Substitutions in a minibinder against a Bacteriovoracales OmpH family protein

The starting design is an 89-residue helical minibinder that lies along the helices of an OmpH family outer membrane protein from Bacteriovoracales. All structures and binding effects here are inferred by computation, not observed in experiments.

Target: MKNLLVIGLLFSSLTASAMNIGRVDVQKVLLTVKESKKIKDKLQKEIDKKQAELKKEEEALVKEKEKFEKQALVMNEKTKQQKGQELQKKFFGFQQKMQQYQGELAKMEQSAKGPILNKIKTVVEEVSKKKGLDWTYETSTTPILYINKVTDITEDVIKAYDNKHK

Starting binder: MEPEEAMEELEEILEELEKFLDDNEDFEDPTPETEEKFRELQNRAYQYFPEVFSNPPDDDDDDLLDEALRIMMIIFRLYMAYLLIYFFP

Predicted structure:
């Protein structure tokens, strides 16, 4: 009789382990954390500054073109060719400046975004461990058609990120 | 390449970019394909813009230059909006 009760207690302690699965929207985390908002403000200010500088240079180029058109009516062919080439060189310079500004702004964005993504990865791991999750998948890169139970940790990751990275 | 042909290519690039933005309404889910498409369109614009003024300016070319400058400024503004959208919903 005692052996049957011990066997029954052993069977009653046999539980099926369910996998605890988390999910996170990394794009939403990236766009929502306070550090990203500060960087967006800085990037917006640089964009506005560079757009204003390019607009000013565009207006100056248009004025120089108009001046050349008026003066060309009374220039000899040698002077007209020389001044036209000088103006053409300034248009090339404008394109080079546009490409330079575009590259600088893209570099600013990438330089800021990469470190934040690395920090998000660390925070996701910490939140997942604290919640007892066996694994956590990223929503946009994982085409799961159906999952019965999942813990969405996106908001928890945002909160933990902002508490850790002030 | 002739300046007018280069100008037509710039106008086509602008139309293609605007259509791409309309098809992707909000950029909420940027993908490697989205980024590659933007980069392709920009590279083409930078290739064609100097062809608009490949000959030194004279009376026949000057209206194209004003229009090409306008298009390039629009393309630049749209790229800047894309960079901000990567950080905004």
């Amino acid at each position: 009789m005692k052996n049957l009760l011990v066997i029954g207690l052993l069977f009653s302690s046999l539980t099926a382990s369910a996998m605890n699965i988390g999910r996170v929207d990394v794009q939403k985390v990236l766009l929502t954390v306070k550090e990203s908002k500060k960087i967006k403000d800085k990037l917006q200010k640089e964009i506005d500054k560079k757009q204003a500088e390019l607009k000013k240079e565009e207006e100056a180029l248009v004025k120089e073109k108009e001046k050349f058109e008026k003066q060309a009516l009374v220039m000899n062919e040698k002077t007209k060719q020389q001044k036209g080439q000088e103006l053409q060189k300034k248009f090339f310079g404008f394109q080079q400046k546009m490409q330079q500004y575009q590259g600088e702004l893209a570099k600013m964005e990438q330089s800021a975004k990469g470190p934040i993504l690395n920090k998000i990865k660390t925070v996701v791991e910490e939140v997942s461990k604290k919640k007892g999750l066996d694994w956590t998948y990223e929503t946009s890169t994982t085409p799961i058609l159906y999952i019965n139970k999942v813990t969405d940790i996106t908001e928890d990751v945002i909160k933990a990120y902002d508490n850790k990275h002030k | 390449m002739e300046p007018e042909e280069a100008m037509e290519e710039l106008e086509e690039i602008l139309e293609e970019l605007e259509k791409f933005l309309d098809d992707n309404e909000d950029f909420e889910d940027p993908t490697p394909e989205t980024e590659e498409k933007f980069r392709e369109l920009q590279n083409r614009a930078y290739q064609y813009f100097p062809e608009v003024f490949s000959n030194p300016p004279d009376d026949d070319d000057d209206d194209l230059l004003d229009e090409a400058l306008r298009i390039m400024m629009i393309i630049f503004r749209l790229y800047m909006a894309y960079l901000l959208i990567y950080f905004f919903p």

The binder's second helix faces the target from Q88 to Q102, and the following loop passes target F68 and G84. Its third helix lays mostly hydrophobic side chains between target F91 and L43. Each design is compared with the parent, the best design so far. All substitutions are in the binder.

Binder P56, in the loop, rests against target G84. Would P56Q bind more weakly than the parent, or more strongly?

Prediction: Far more weakly. No reliable pose emerges, and the small original contact does not explain so large a loss.

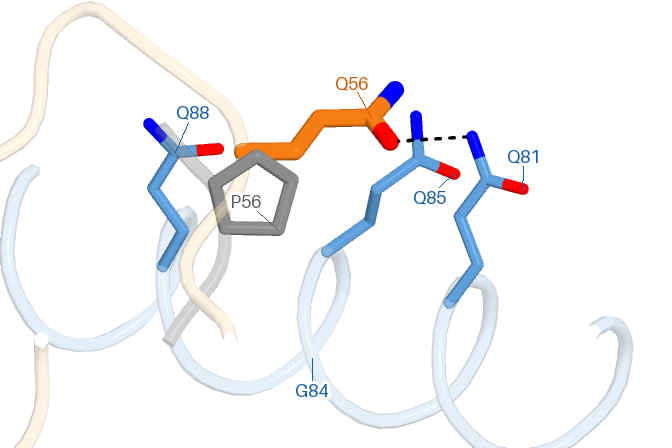
P56Q near target Q81, G84, Q85 and Q88, with the old side chain gray, the new one orange and target residues blue. Dashes in these pictures mark polar contacts in a single prediction; some don't hold up in repeat predictions, and the text doesn't count them.

Binder L69 packs against target E58, F91 and F94. Could L69Y boost binding?

Prediction: No, it likely reduces binding sharply. The model cannot place the binder with confidence, perhaps because a rigid, polar-tipped ring does not fit where leucine nestles.

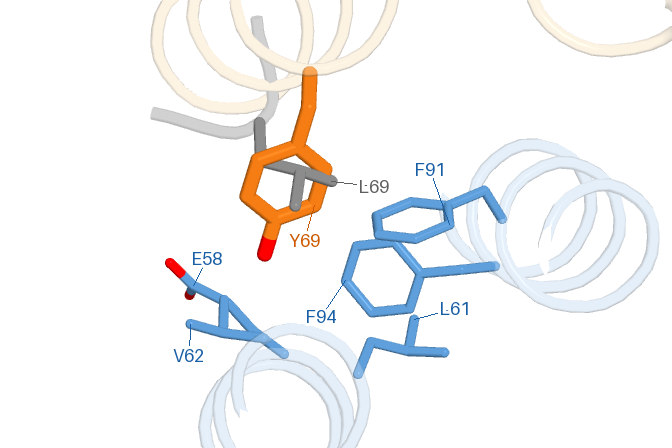
L69Y with target E58, L61, V62, F91 and F94.

Binder Y46 lies against target Q99 and Q102, hydrogen-bonding to Q102 and making a backbone hydrogen bond with Q95. If the parent acquires Y46K, which way does binding move?

Prediction: Steeply downward, with no trustworthy pose. A positive charge may be poorly accommodated on this uncharged patch.

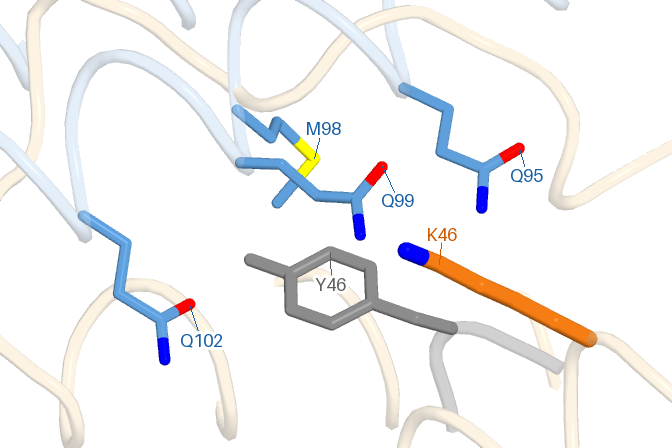
Y46K laid onto the parent's pose, with target Q95, M98, Q99 and Q102.

Binder D66 forms a salt bridge with target K65. Is D66W a neutral change?

Prediction: No, it is very detrimental, leaving the pose uncertain. Tryptophan removes the charge pairing and adds much bulk, and either could be responsible.

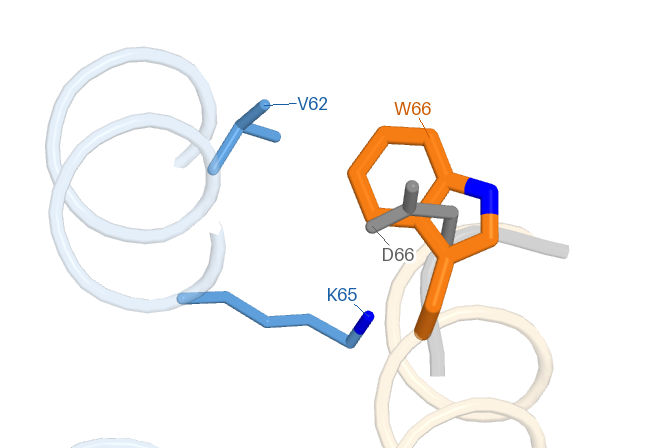
D66W with target V62 and K65.

Binder R70 only grazes target E58. True or false: R70N strengthens binding.

Prediction: False; binding is essentially unchanged. Asparagine also just brushes E58, suggesting that this position contributes little. The starting design remains the parent.

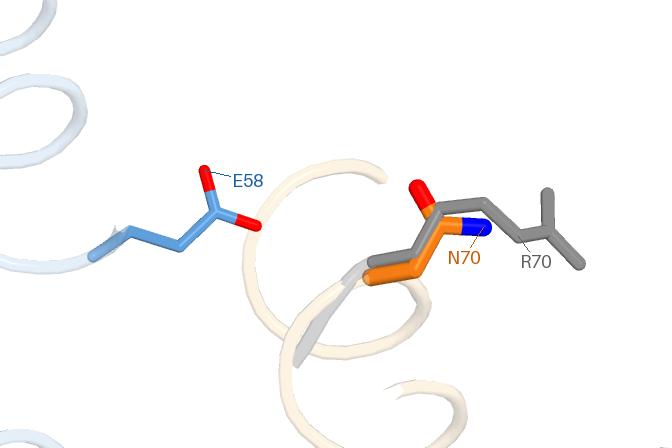
R70N beside target E58.

Binder Y46 still spans target Q95, Q99 and Q102. Would Y46Q bind more weakly or more strongly?

Prediction: Probably neither. Glutamine touches target F92 and Q95 and hydrogen-bonds to Q95. The pose shifts, and binder F49 and P50 leave Q95, while binder D29 pairs with target K113 and binder R39 reaches target Q99. These trades may cancel. Since the ring is dispensable, lysine's charge looks the likelier problem in Y46K.

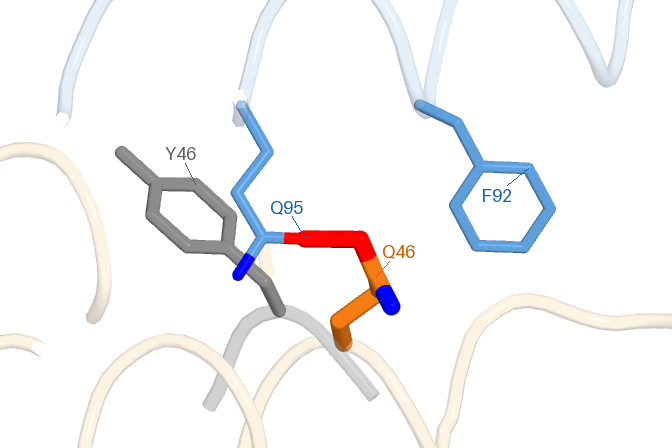
Y46Q with target F92 and Q95, the old binder laid onto the new pose.

Binder R77 skims target Q51, while binder L84 sits against target L43, Q44 and I47. Could R77L/L84F boost binding?

Prediction: No, binding likely falls greatly, and no convincing pose is found. Phenylalanine may crowd this aliphatic patch, but the loss cannot be assigned to either substitution alone.

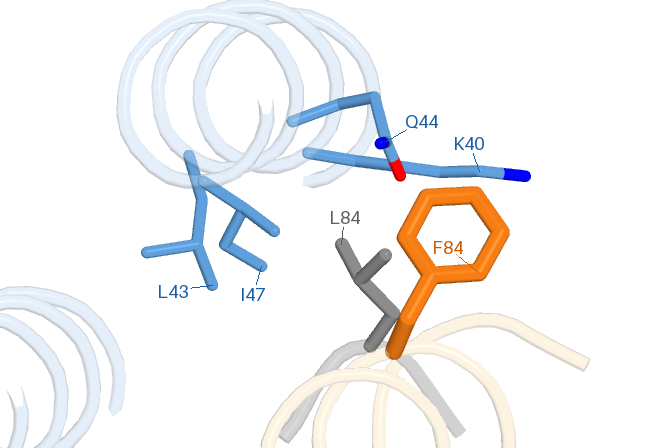
L84F with target K40, L43, Q44 and I47.

Binder F53 packs against target F91 and F92 and makes a backbone hydrogen bond with target Q88. With F53V, which way does binding move?

Prediction: Upward, most likely. Valine keeps those contacts, and binder D66 settles against target V62 and K65. A compact side chain may let the helix seat more comfortably on the aromatic rings. F53V is carried forward.

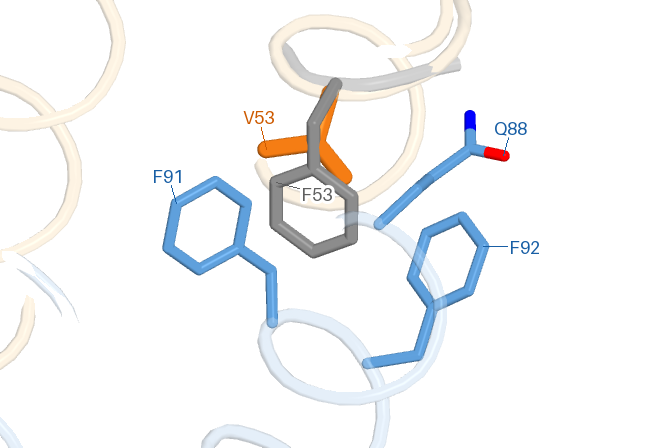
F53V with target Q88, F91 and F92.

Binder F49 touches target Q95. Binder D66 meets target V62 and pairs with K65, though it also lies near the like-charged target E66. Is F49K/D66Q neutral?

Prediction: No, it is detrimental. Lysine finds no lasting contact, and glutamine keeps only V62. Binder Q42 and Y46 also lose contacts with target Q102 and Q95, respectively. Lost packing and the lost salt bridge are both plausible causes.

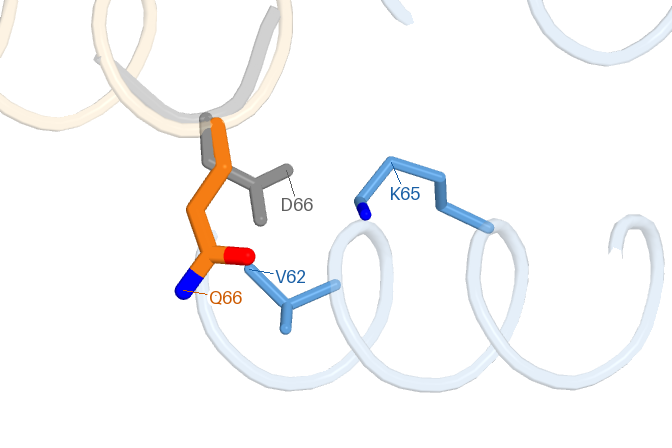
D66Q with target V62 and K65.

Binder P56 rests on target G84 and Q85, and binder M80 on target I47, Q102 and L105. True or false: P56H/M80T strengthens binding.

Prediction: True, binding improves. Histidine makes no persistent contact, while threonine keeps I47 and hydrogen-bonds to target Q51. Its methyl and hydroxyl groups seem suited to this mixed surface, although neither substitution is tested alone. Both pass into the new parent.

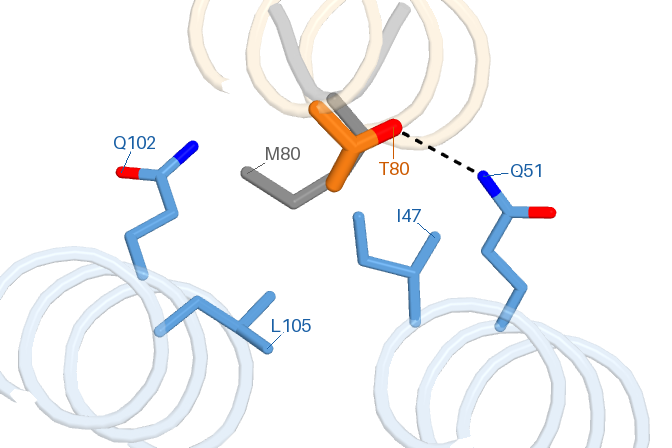
M80T with target I47, Q51, Q102 and L105.

Binder F76 covers target Q51, L54, M98, Y101 and Q102, whereas binder F88 has no stable contact. Would F76M/F88I bind more weakly or more strongly?

Prediction: Roughly equally. Methionine retains all but Q51, and isoleucine stays disengaged. A flexible hydrophobic side chain can apparently stand in for the ring at 76.

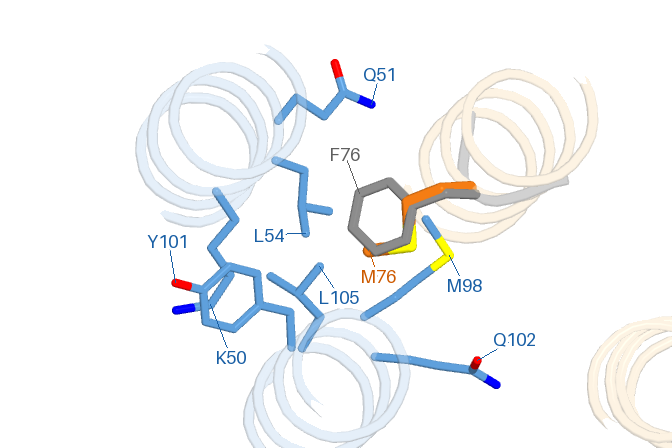
F76M with target K50, Q51, L54, M98, Y101, Q102 and L105.

Binder P50, in the second helix, touches target F92. Could P50N boost binding?

Prediction: Yes, it likely does. Asparagine still touches F92, and binder Y46 loses its backbone hydrogen bond with target Q95, so the contacts do not explain the gain. Removing proline may relieve strain in the helix. P50N joins the parent.

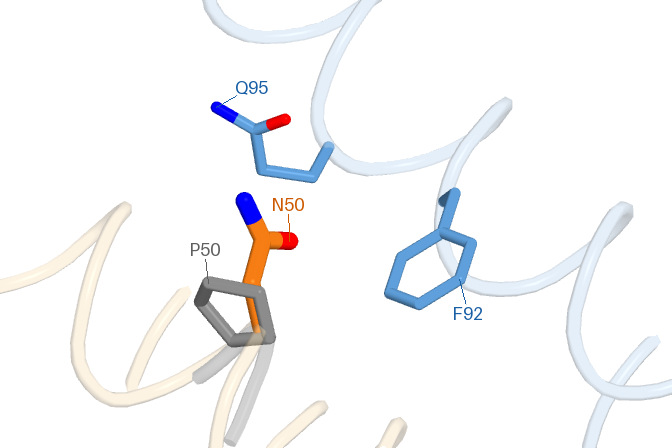
P50N with target F92 and Q95.

Binder D58, in the loop, lies against target F68 and K80. If the parent acquires D58E, where does binding go?

Prediction: Probably nowhere. Glutamate leaves those residues and approaches the like-charged target E77. Binder S54 and D62 lose backbone hydrogen bonds, but binder D60 and D63 form salt bridges with target K65, which may compensate.

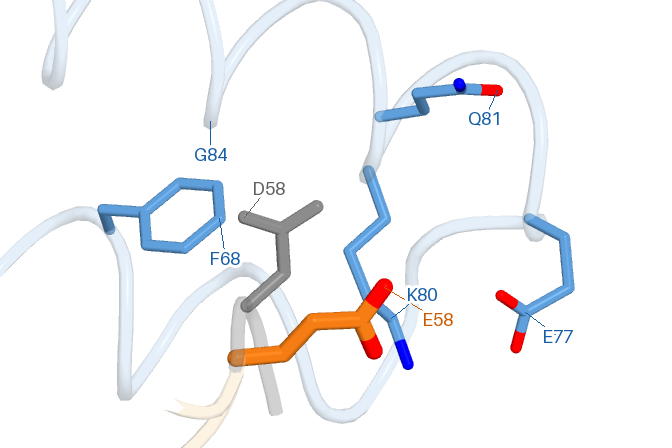
D58E with target F68, E77, K80, Q81 and G84.

Binder H56 has no consistent partner, and binder L84 packs against target L43 and I47. Is H56Q/L84I neutral?

Prediction: Yes, about neutral. Glutamine stays free, and isoleucine preserves the packing, as might be expected from its similar size. Glutamine at 56 is tolerated here, so its earlier cost seems to depend on the surrounding sequence.

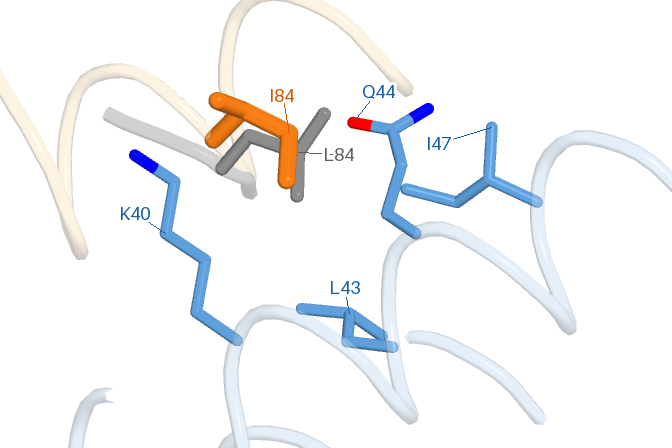
L84I with target K40, L43, Q44 and I47.

Binder Y46 now covers target Q95, M98 and Q99 and hydrogen-bonds to Q102. True or false: Y46F strengthens binding.

Prediction: False; it stays about level. Phenylalanine keeps Q95 and Q99 but loses M98 and the hydrogen bond. Binder Y79 gains a hydrogen bond to the backbone of target Q102, possibly offsetting the missing hydroxyl.

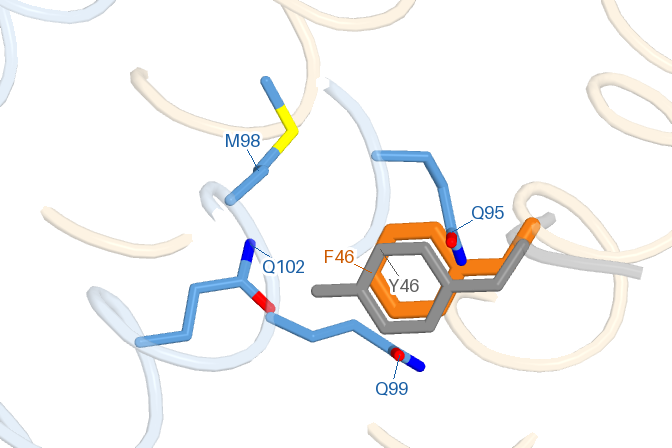
Y46F with target Q95, M98, Q99 and Q102.

Binder S54 makes a backbone hydrogen bond with target Q88. Would S54Q bind more weakly or more strongly?

Prediction: Probably neither. The bond persists, presumably because it does not depend on the side chain at 54.

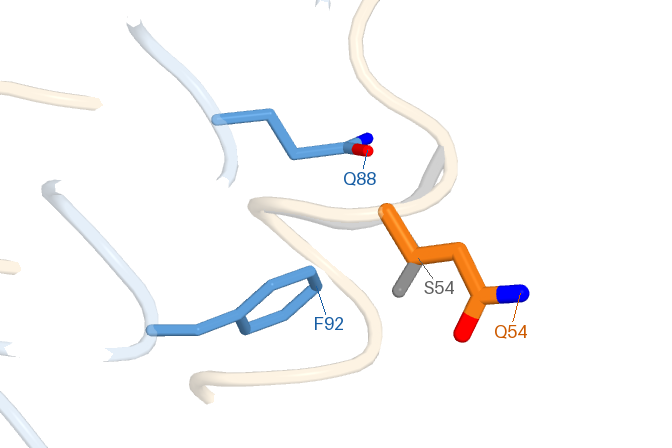
S54Q with target Q88 and F92.

Binder H56 remains without a regular contact, and binder D62 makes a backbone hydrogen bond with target K65. Could H56Q/D62L boost binding?

Prediction: No, binding likely holds level. Glutamine touches target G84 and hydrogen-bonds to its backbone, while leucine exchanges K65 for target F68 and E69. Binder D58 leaves F68, so the loop seems merely to trade contacts.

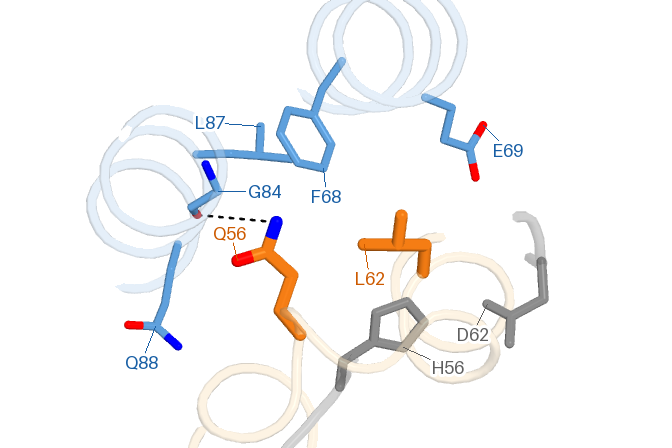
H56Q/D62L with target F68, E69, G84, L87 and Q88, the old binder laid onto the new pose.

Binder F87, just beyond the third helix, lies against target E109 and K113. With F87G, which way does binding move?

Prediction: Downward, most likely. Glycine scarcely reaches E109, and binder Q42 loses its hydrogen bond to target Q102. The ring probably secures this end of the interface by covering the carbon chains of the charged residues.

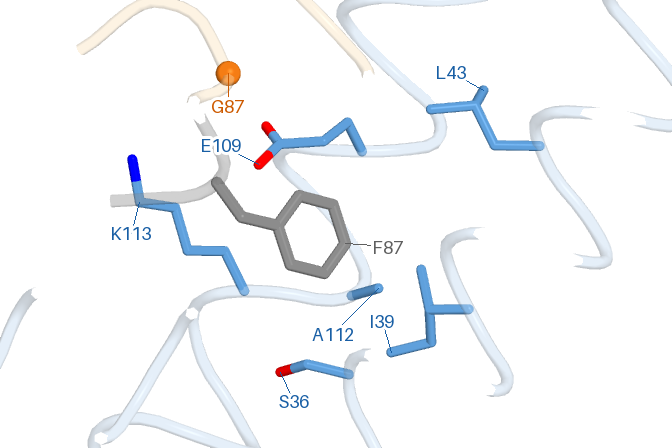
F87G with target S36, I39, L43, E109, A112 and K113.

The best design overall carries P50N/F53V/P56H/M80T. It has a confidently modelled interface and is predicted to bind far better than the starting design.

Final binder: MEPEEAMEELEEILEELEKFLDDNEDFEDPTPETEEKFRELQNRAYQYFNEVVSNHPDDDDDDLLDEALRIMMIIFRLYTAYLLIYFFP

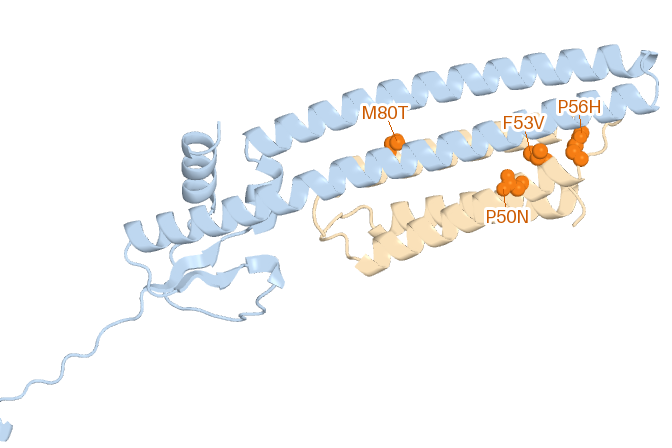
The final complex, with the target pale blue, the binder pale orange and side chains that differ from the start as orange spheres.

What does this target want from a binder? The predictions favor a hydrophobic stripe along the third helix: binder L65 and L69 against target F91, M72 and M73 against target M98 and F94, phenylalanine or methionine at 76, L83 against target L105, and leucine or isoleucine at 84. Threonine at 80 is part of a favored pair of substitutions and meets both target I47 and Q51. Binder D66 supplies an acid for target K65, and F87 covers the far end.

On the second helix, the predictions favor compact valine at 53, asparagine over proline at 50, and an uncharged residue at 46. Binder positions 54, 58, 62 and 70 accept the alternatives tried, while 56 depends on context. The predictions argue against tyrosine at 69, tryptophan at 66, lysine at 46 and glycine at 87, and against the pairs R77L/L84F and F49K/D66Q.